# Design review of a minibinder against a sigma-70 region 4 protein

The target is an RNA polymerase sigma-70 region 4 domain-containing protein from Rhodococcus.

Target sequence: MTVTDTKSALAANSAQEHLVHRNRLRLIGKAKSEGYTLRQIADYLDISATQVQRLAQRVLAQPEELEKTPREVIDERSAGVITDDEMMDTLAHWPYTFGEVPVDGDQPVDAYVKGSWDEVRRAYRRGLLSDDEWDVLFDSTRAARKAHRAAARGHE

Starting binder sequence: SLEEAREELSKYYNILKKIYERAERTGSLDEGLMREARRKIKLADDALKKGASEDEYEDLSSVAAQILALIAASRRRSQ

Structure prediction before any mutation:
């Protein structure tokens, strides 16, 4: 690993851990579909059968957790799996869902419903994206954000 | 109208700026929210001073509303 400072090394390690965890969920799902027992899976992953059962139930209940996300793409860049340009190209063309501030009558309620764009926003807040990278993605998503607002207002 | 959109952004800009300035003095918001708020305040200030399209004003107002909601959620977690 060629890392120039400790902060970068810590960020890369965190990203690697997230990627390994997500890959483990995918492998558990795949192995179950191929007829492996929980014990076999636990032996190969070197974790308890109880933990495998918990993760397998999680995958069954929420299979959408296995789908690639904008955060995973950012983690791949942070871990050195993809380049800056590969990350930016993928994120700039991502089919985002957008967050909403619900209203009760004409007053916004004190709650926020997240979309997948909010993963990029949160990553920016955590310093995983530069100001320049954020500005590019913010500009690139402008049309999609406008369409989302129009759909939410019902042709205003 | 263009003027209505500009006035709405000006309203959100003033609210967000006030909250940001208080949080900057007191350290009451996390660094990530402060970073995002600062960037949005800069964009809104530029738009209000130089002029912008109705779409740009509406976009910035929507983002400001979202940031305000995130700040409120953050305060609930800290209670």
């Amino acid at each position: 690993m060629t890392v120039t400072d400790t902060k970068s090394a810590l960020a890369a390690n965190s990203a690697q851990e997230h990627l390994v965890h997500r890959n483990r969920l995918r492998l558990i799902g795949k192995a179950k579909s191929e007829g492996y027992t929980l014990r076999q899976i636990a032996d190969y992953l070197d974790i308890s059968a109880t933990q495998v059962q918990r993760l397998a139930q999680r995958v069954l209940a929420q299979p959408e957790e296995l789908e690639k996300t904008p955060r995973e793409v950012i983690d791949e860049r942070s871990a050195g799996v993809i380049t800056d340009d590969e990350m930016m190209d993928t994120l700039a063309h991502w089919p985002y869902t957008f967050g909403e501030v619900p209203v009760d009558g004409d007053q916004p309620v004190d709650a926020y419903v997240k979309g997948s764009w909010d993963e990029v926003r949160r990553a920016y807040r955590r310093g995983l994206l530069s100001d320049d990278e954020w500005d590019v993605l913010f500009d690139s998503t402008r049309a999609a954000r406008k369409a989302h607002r129009a759909a939410a207002r019902g042709h205003e | 109208s263009l003027e209505e959109a500009r006035e709405e952004l000006s309203k959100y800009y003033n609210i967000l700026k006030k909250i940001y300035e208080r949080a900057e003095r007191t350290g009451s918001l996390d660094e990530g929210l402060m970073r995002e708020a600062r960037r949005k305040i800069k964009l809104a200030d530029d738009a209000l001073k130089k002029g912008a399209s109705e779409d740009e004003y509406e976009d910035l107002s929507s983002v400001a509303a979202q940031i305000l909601a995130l700040i409120a959620a953050s305060r609930r977690r800290s209670q």

All structures and binding effects described here are computed estimates that await experimental confirmation.

(1) Engagement of the target by the Q66R/R76K variant is predicted to wane relative to the starting design, which is the first baseline. Both mutations lie in binder helix 3, where one adds a positive charge and the other exchanges one basic side chain for another. Neither design can be placed reliably on the target, so contacts cannot explain the decline.

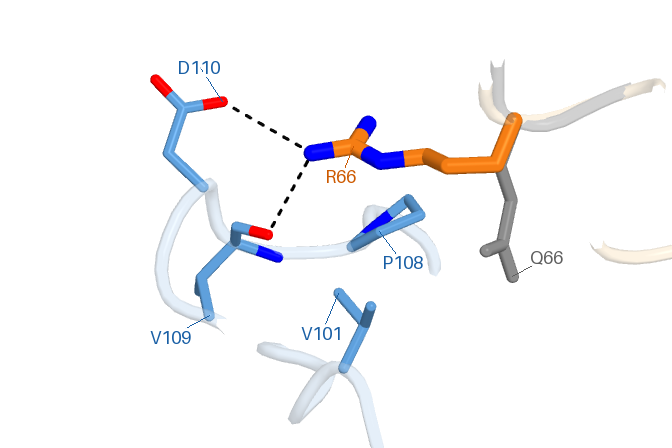
Q66R near target Val101, Pro108, Val109 and Asp110, with the old binder laid onto the new pose, the old side chain gray, the new one orange and target residues blue. The close-ups each come from a single predicted structure, whose polar contacts are dashed; the discussion ignores those that don't recur across predictions.

(2) R39K, in binder helix 2, makes the binder engage the target less well in the prediction. Lysine keeps the positive charge but replaces arginine's flat guanidinium group with an amine that offers fewer hydrogen bonds. The binding geometry remains uncertain, so no particular lost contact can be blamed, and Arg39 stays in the binder.

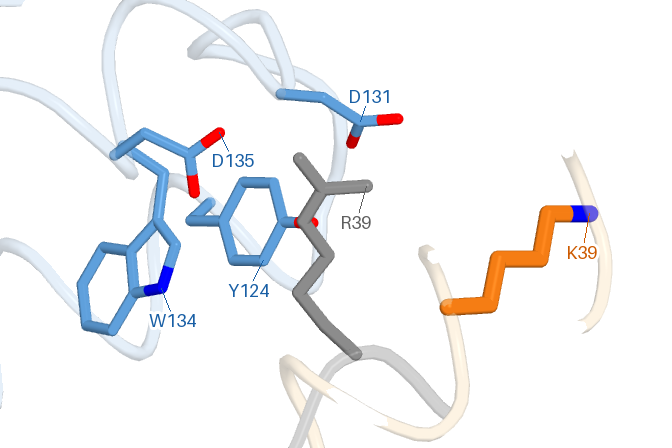
R39K with target Tyr124, Asp131, Trp134 and Asp135.

(3) The binder is changed by R39M/E58L, and what follows for modelled binding is impairment. A positive residue in helix 2 and a negative one in helix 3 both become hydrophobic. The extra nonpolar surface does not settle the binder onto a definite site, and neither mutation is kept.

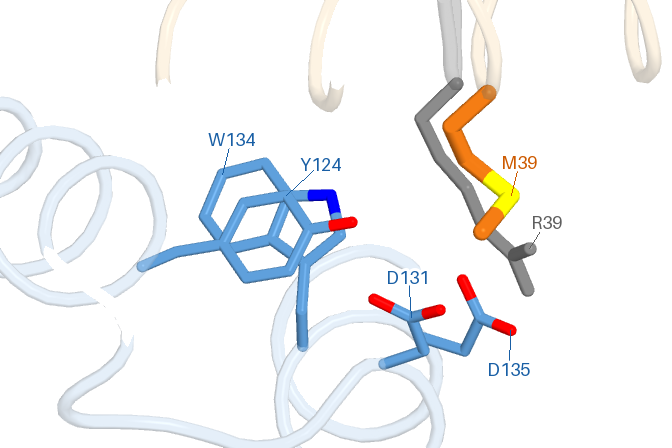
R39M with target Tyr124, Asp131, Trp134 and Asp135.

(4) For the D55M/R76H variant, we'd expect binding to be weaker than the baseline's. The mutations sit toward opposite ends of binder helix 3, replacing an acid with a nonpolar chain and an arginine with a mostly neutral ring. There is still no dependable model of the complex to interpret, and the pair is dropped.

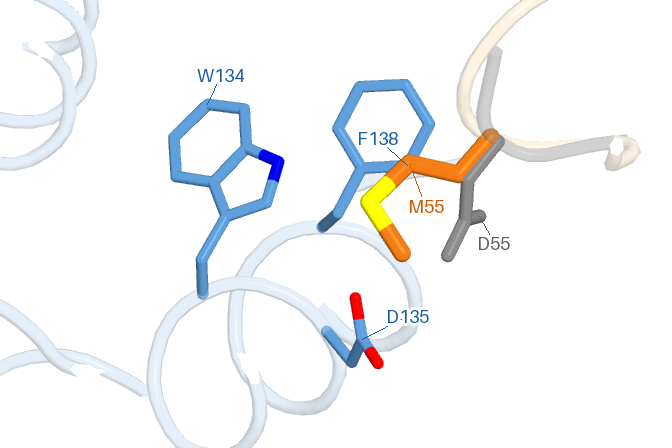
D55M with target Trp134, Asp135 and Phe138, the old binder superimposed on the new pose.

(5) As a result of E56P/E58A, predicted affinity decreases. Binder helix 3 loses two negative charges and gains a proline, which cannot donate a backbone hydrogen bond. Either the lost charge or a disturbed helix could be responsible, but the unresolved docking cannot distinguish them. The baseline is unchanged.

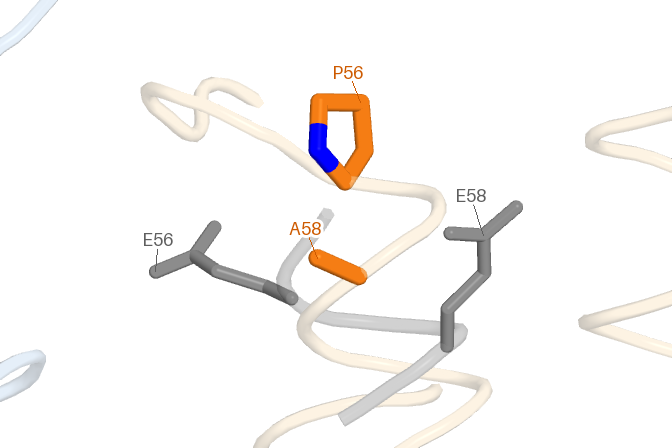
E56P and E58A, with the old binder superimposed on the new pose and no target residue near enough to draw.

(6) With E36W/L70K, computed engagement of the target weakens. A bulky aromatic ring replaces an acid in binder helix 2, and a lysine replaces a leucine in helix 3. Both make the binder's net charge more positive. Its position on the target stays undetermined, and neither is carried forward.

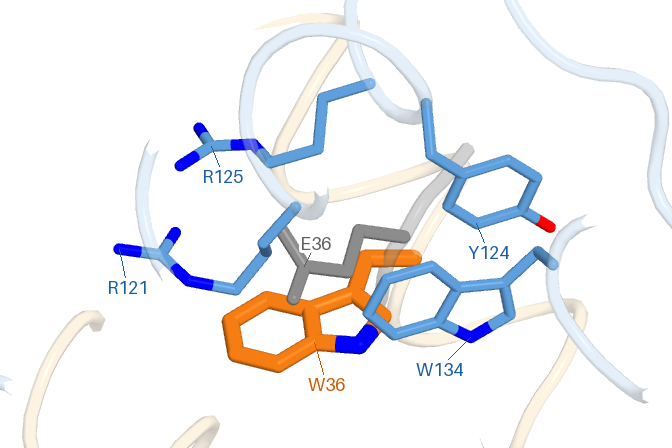
E36W with target Arg121, Tyr124, Arg125 and Trp134.

(7) E36L/R39E is predicted to make the design bind the target worse. On neighboring turns of binder helix 2, one charge is removed and another is reversed. No trustworthy contacts are available to show which matters more, and the starting design remains the baseline.

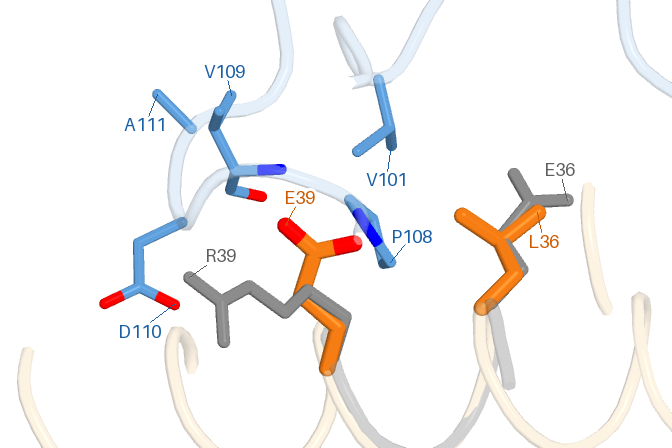
E36L and R39E with target Val101, Pro108, Val109, Asp110 and Ala111, the old binder superimposed on the new pose.

(8) The binder takes on Q66E/A69S, and the computed consequence is impaired binding. These helix 3 mutations change size very little, turning an amide into an acid and adding a hydroxyl to a small side chain. The more polar surface yields no well-defined complex, so the loss goes unexplained and both are discarded.

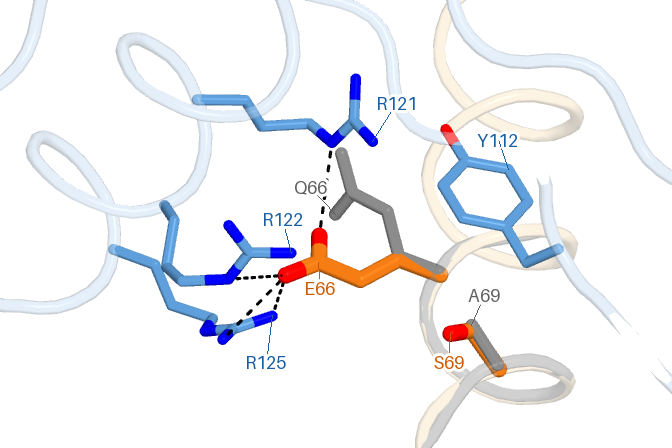
Q66E and A69S with target Tyr112, Arg121, Arg122 and Arg125, the old binder superimposed on the new pose.

(9) The G32W/E36Q variant is expected to bind more weakly than the baseline. In binder helix 2, the smallest residue becomes the largest, and an acid one turn away becomes a neutral amide. The binder again lacks a convincing placement, leaving the effects of added bulk and lost charge unresolved. Neither mutation is retained.

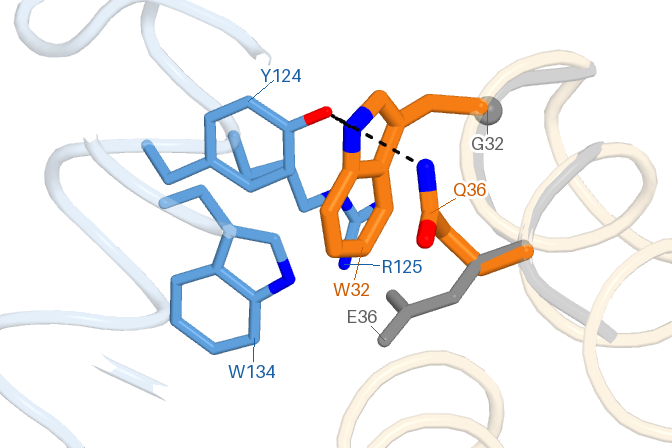
G32W and E36Q with target Tyr124, Arg125 and Trp134, the old binder superimposed on the new pose.

(10) As a result of L43K, predicted affinity increases greatly. The binder now takes up a well-defined position, with its new Lys43 in helix 2 forming a salt bridge to Asp135 on a target helix. Leucine has nothing to offer a carboxylate, whereas lysine supplies both reach and the opposite charge, which plausibly fixes the register of the two helices. Because this is a single mutation, the gain can be assigned to it. L43K becomes the baseline.

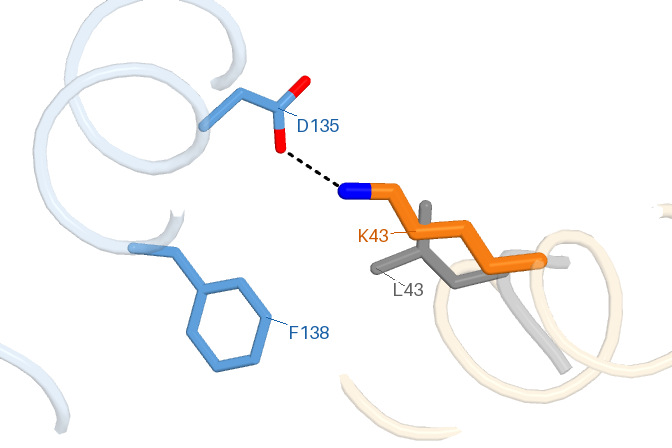
L43K with target Asp135 and Phe138.

(11) Modelled engagement of the target intensifies with K18A/R39H. Binder position 18, in helix 1, has no consistent target contact before or after. In the baseline, binder Arg39 hydrogen-bonds to target Tyr124, rests against Asp131 and forms salt bridges with Asp131 and Asp135. His39 gives up the bridges and the tyrosine bond, but lies against both aspartates and hydrogen-bonds to Asp135. Meanwhile, binder Arg35 gains packing against target Tyr124 and hydrogen bonds to the backbone of Tyr124 and Leu129. A compact polar ring may leave room for Arg35 while still serving the acidic patch, although a contribution from K18A cannot be excluded. Both mutations join the baseline.

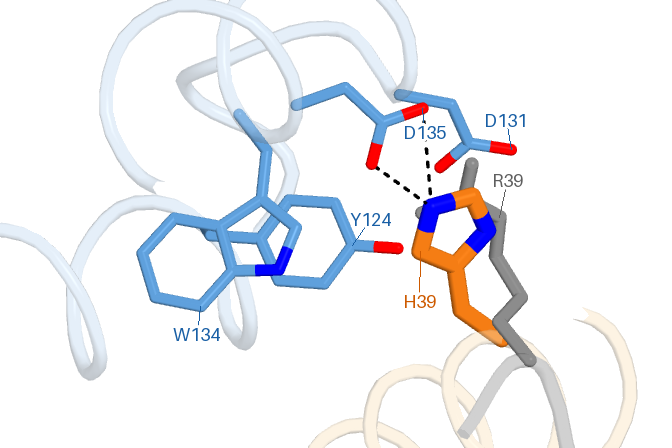
R39H with target Tyr124, Asp131, Trp134 and Asp135.

(12) D59L/A72I makes the design a far worse binder in the prediction. Both positions are in helix 3. Binder Asp59 sits against target Phe138 and Arg142 and forms salt bridges with Arg142, Arg145 and Arg149, while binder Ala72 has no persistent partner. After the mutations, the binder can no longer be placed with confidence. Leucine's inability to balance the arginine cluster is the likelier cause, though this variant does not isolate it. The baseline stands.

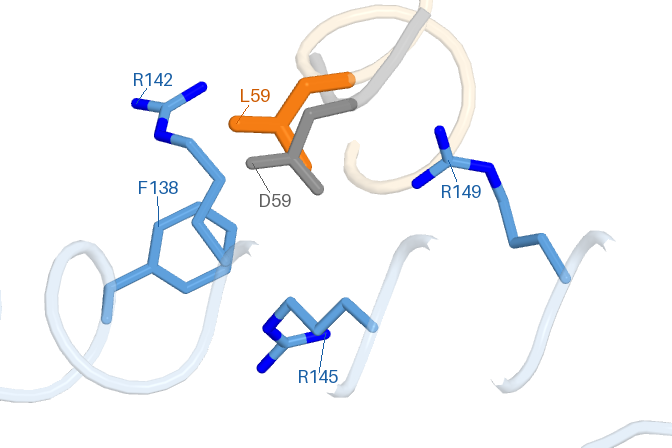
D59L with target Phe138, Arg142, Arg145 and Arg149.

(13) The binder is changed by D59E alone, and what follows is a large predicted impairment. Binder Glu59 keeps the packing against target Phe138 and Arg142 and the salt bridges to Arg142 and Arg145, but loses the bridge to Arg149. Since the charge is the same, the result suggests that geometry matters here: one extra methylene seems to move the carboxylate away from the spot where it can serve the whole cluster. The binder keeps Asp59.

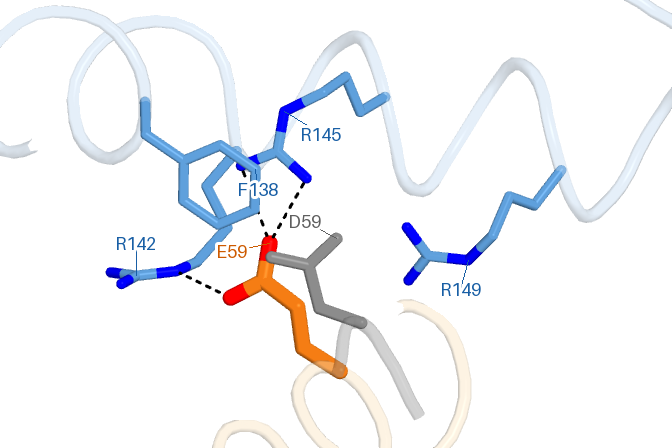
D59E with target Phe138, Arg142, Arg145 and Arg149.

(14) For L33R/K43Y, we'd expect binding to be far weaker than the baseline's. Before these helix 2 mutations, binder Leu33 leans on target Arg125 and binder Lys43 pairs with target Asp135. Afterward, the defined binding mode is gone. Arginine at position 33 would face a like charge, and tyrosine at 43 cannot form a salt bridge. Variant 10 makes the missing lysine a strong suspect, but either mutation could contribute, and both are dropped.

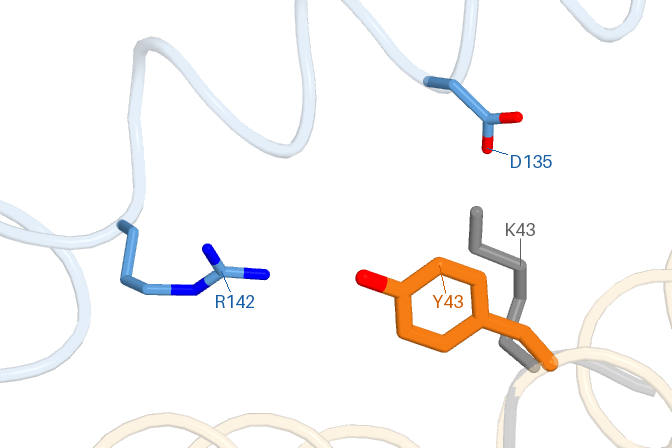
K43Y with target Asp135 and Arg142, the variant superimposed on the earlier design's pose.

(15) As a result of R35E/A72R, computed affinity falls sharply. Binder Arg35, in helix 2, lies against target Tyr124, hydrogen-bonds to the backbone of Tyr124 and loop residue Leu129, and forms a salt bridge with Asp131. Glu35 loses all of this and brings a negative charge close to that aspartate. In helix 3, binder Arg72 only grazes target Asp110. The charge reversal is therefore the more probable cause, since a carboxylate repels aspartate and cannot donate hydrogen bonds to backbone carbonyls. The baseline is retained.

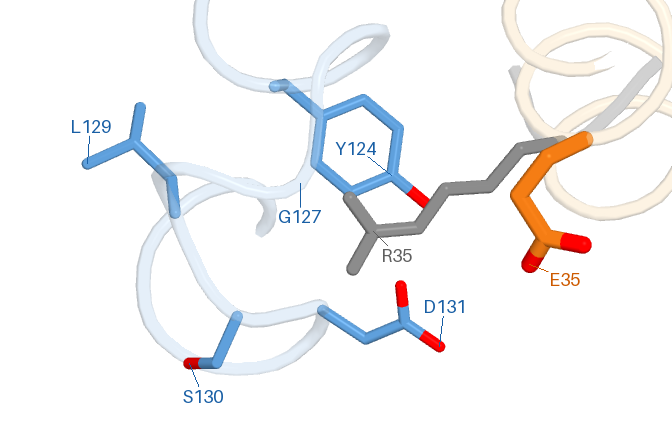
R35E with target Tyr124, Gly127, Leu129, Ser130 and Asp131.

(16) Engagement of the target by the K40L/L70D variant is predicted to strengthen. In helix 3, binder Leu70 contacts target Tyr112, whereas Asp70 forms salt bridges with target Arg121 and Arg125. In helix 2, binder Lys40 rests on target Phe138, which Leu40 merely brushes. Other contacts shift too: binder His39 gains a hydrogen bond to target Trp134 and packing against Trp134 and Phe138, while leaving Asp131. Packing is also lost between binder Glu36 and target Arg121, and between binder Asp59 and target Phe138. The new charge pairing is an appealing explanation, but neither mutation is tested alone. Both enter the baseline.

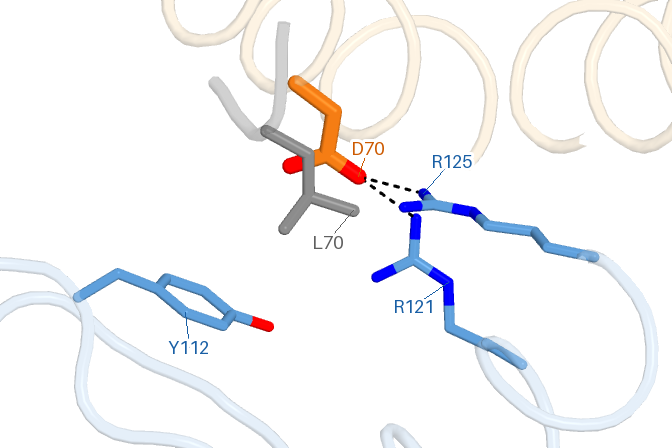
L70D with target Tyr112, Arg121 and Arg125.

(17) R35K/S62A leaves the design binding about as well as the baseline in the prediction. Binder Lys35 keeps the packing and backbone hydrogen bond with target Tyr124, but loses the bond to Leu129 and the salt bridge to Asp131. In helix 3, binder Ala62 sits against target Arg149 as serine does, and elsewhere binder Glu36 stops packing against target Arg125. The lost contacts appear dispensable, which suggests that variant 15 suffers more from repulsion or from losing target Tyr124 than from a missing salt bridge. The mutations are not adopted.

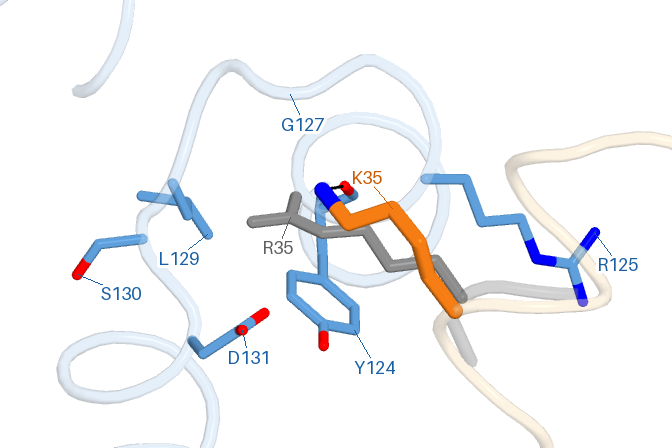
R35K with target Tyr124, Arg125, Gly127, Leu129, Ser130 and Asp131.

(18) With R22E/L40I, predicted affinity holds roughly level. Binder position 22, in helix 1, makes no lasting target contact with either charge. Binder Ile40, like the leucine it replaces, only skims target Phe138, so the different branching probably has little to act on. Binder Glu36 again loses its packing against target Arg125 without evident cost. The baseline stays as it is.

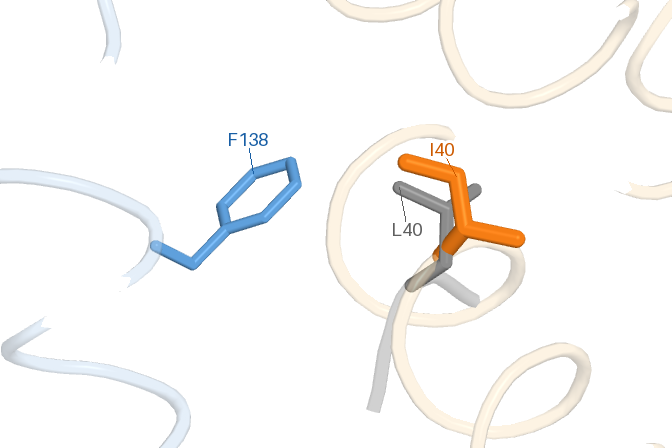
L40I with target Phe138.

The best design overall is variant 16, which carries K18A/R39H/K40L/L43K/L70D relative to the start. It is predicted to bind far better than the starting design, through a confidently modelled interface.

Final binder sequence: SLEEAREELSKYYNILKAIYERAERTGSLDEGLMREARHLIKKADDALKKGASEDEYEDLSSVAAQILADIAASRRRSQ

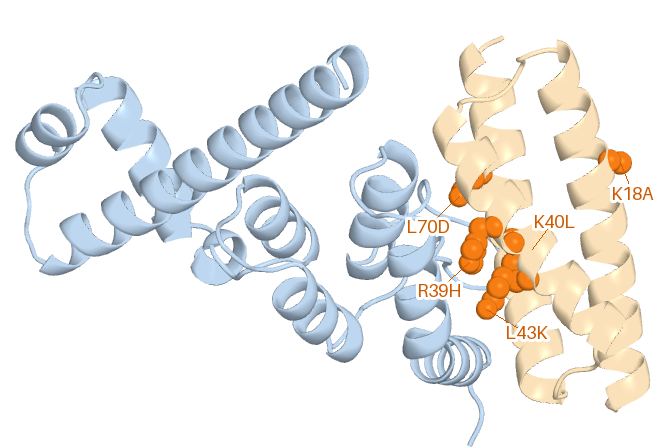
The whole final complex, with the target pale blue, the binder pale orange and side chains that differ from the start shown as orange spheres.

The predictions favor a binder whose helices 2 and 3 match a mostly helical target surface, where an acidic patch lies alongside two basic ones. Facing the acidic patch, lysine at binder position 43 has the clearest support. In the final model it pairs with target Asp135 and Asp139 and contacts Phe138, despite the nearby positive charge of Arg142. Binder position 35 suits a long, basic hydrogen-bond donor that reaches target Tyr124. Position 39 accommodates a compact histidine that bonds to target Trp134 and Asp135, although its benefit is seen only alongside K18A.

Facing the basic patches, the predictions favor acids. Binder position 59 prefers aspartate specifically, set among target Arg142, Arg145 and Arg149, while binder Asp55 and Glu56 pair with target Lys146 and Arg142, respectively. Binder Glu36 and Asp70 both meet target Arg121 and Arg125. Nonpolar packing comes from binder Leu33 against target Arg125 and from binder Leu60 and Val63 against target Phe138, though none of these is tested alone. Binder positions 18, 22, 40 and 62 appear tolerant of the substitutions tried.

The predictions argue against lengthening or neutralizing binder Asp59 and against giving up Lys43. From paired mutations, they also caution against placing like charges face to face, such as an acid at binder position 35 or an arginine at position 33.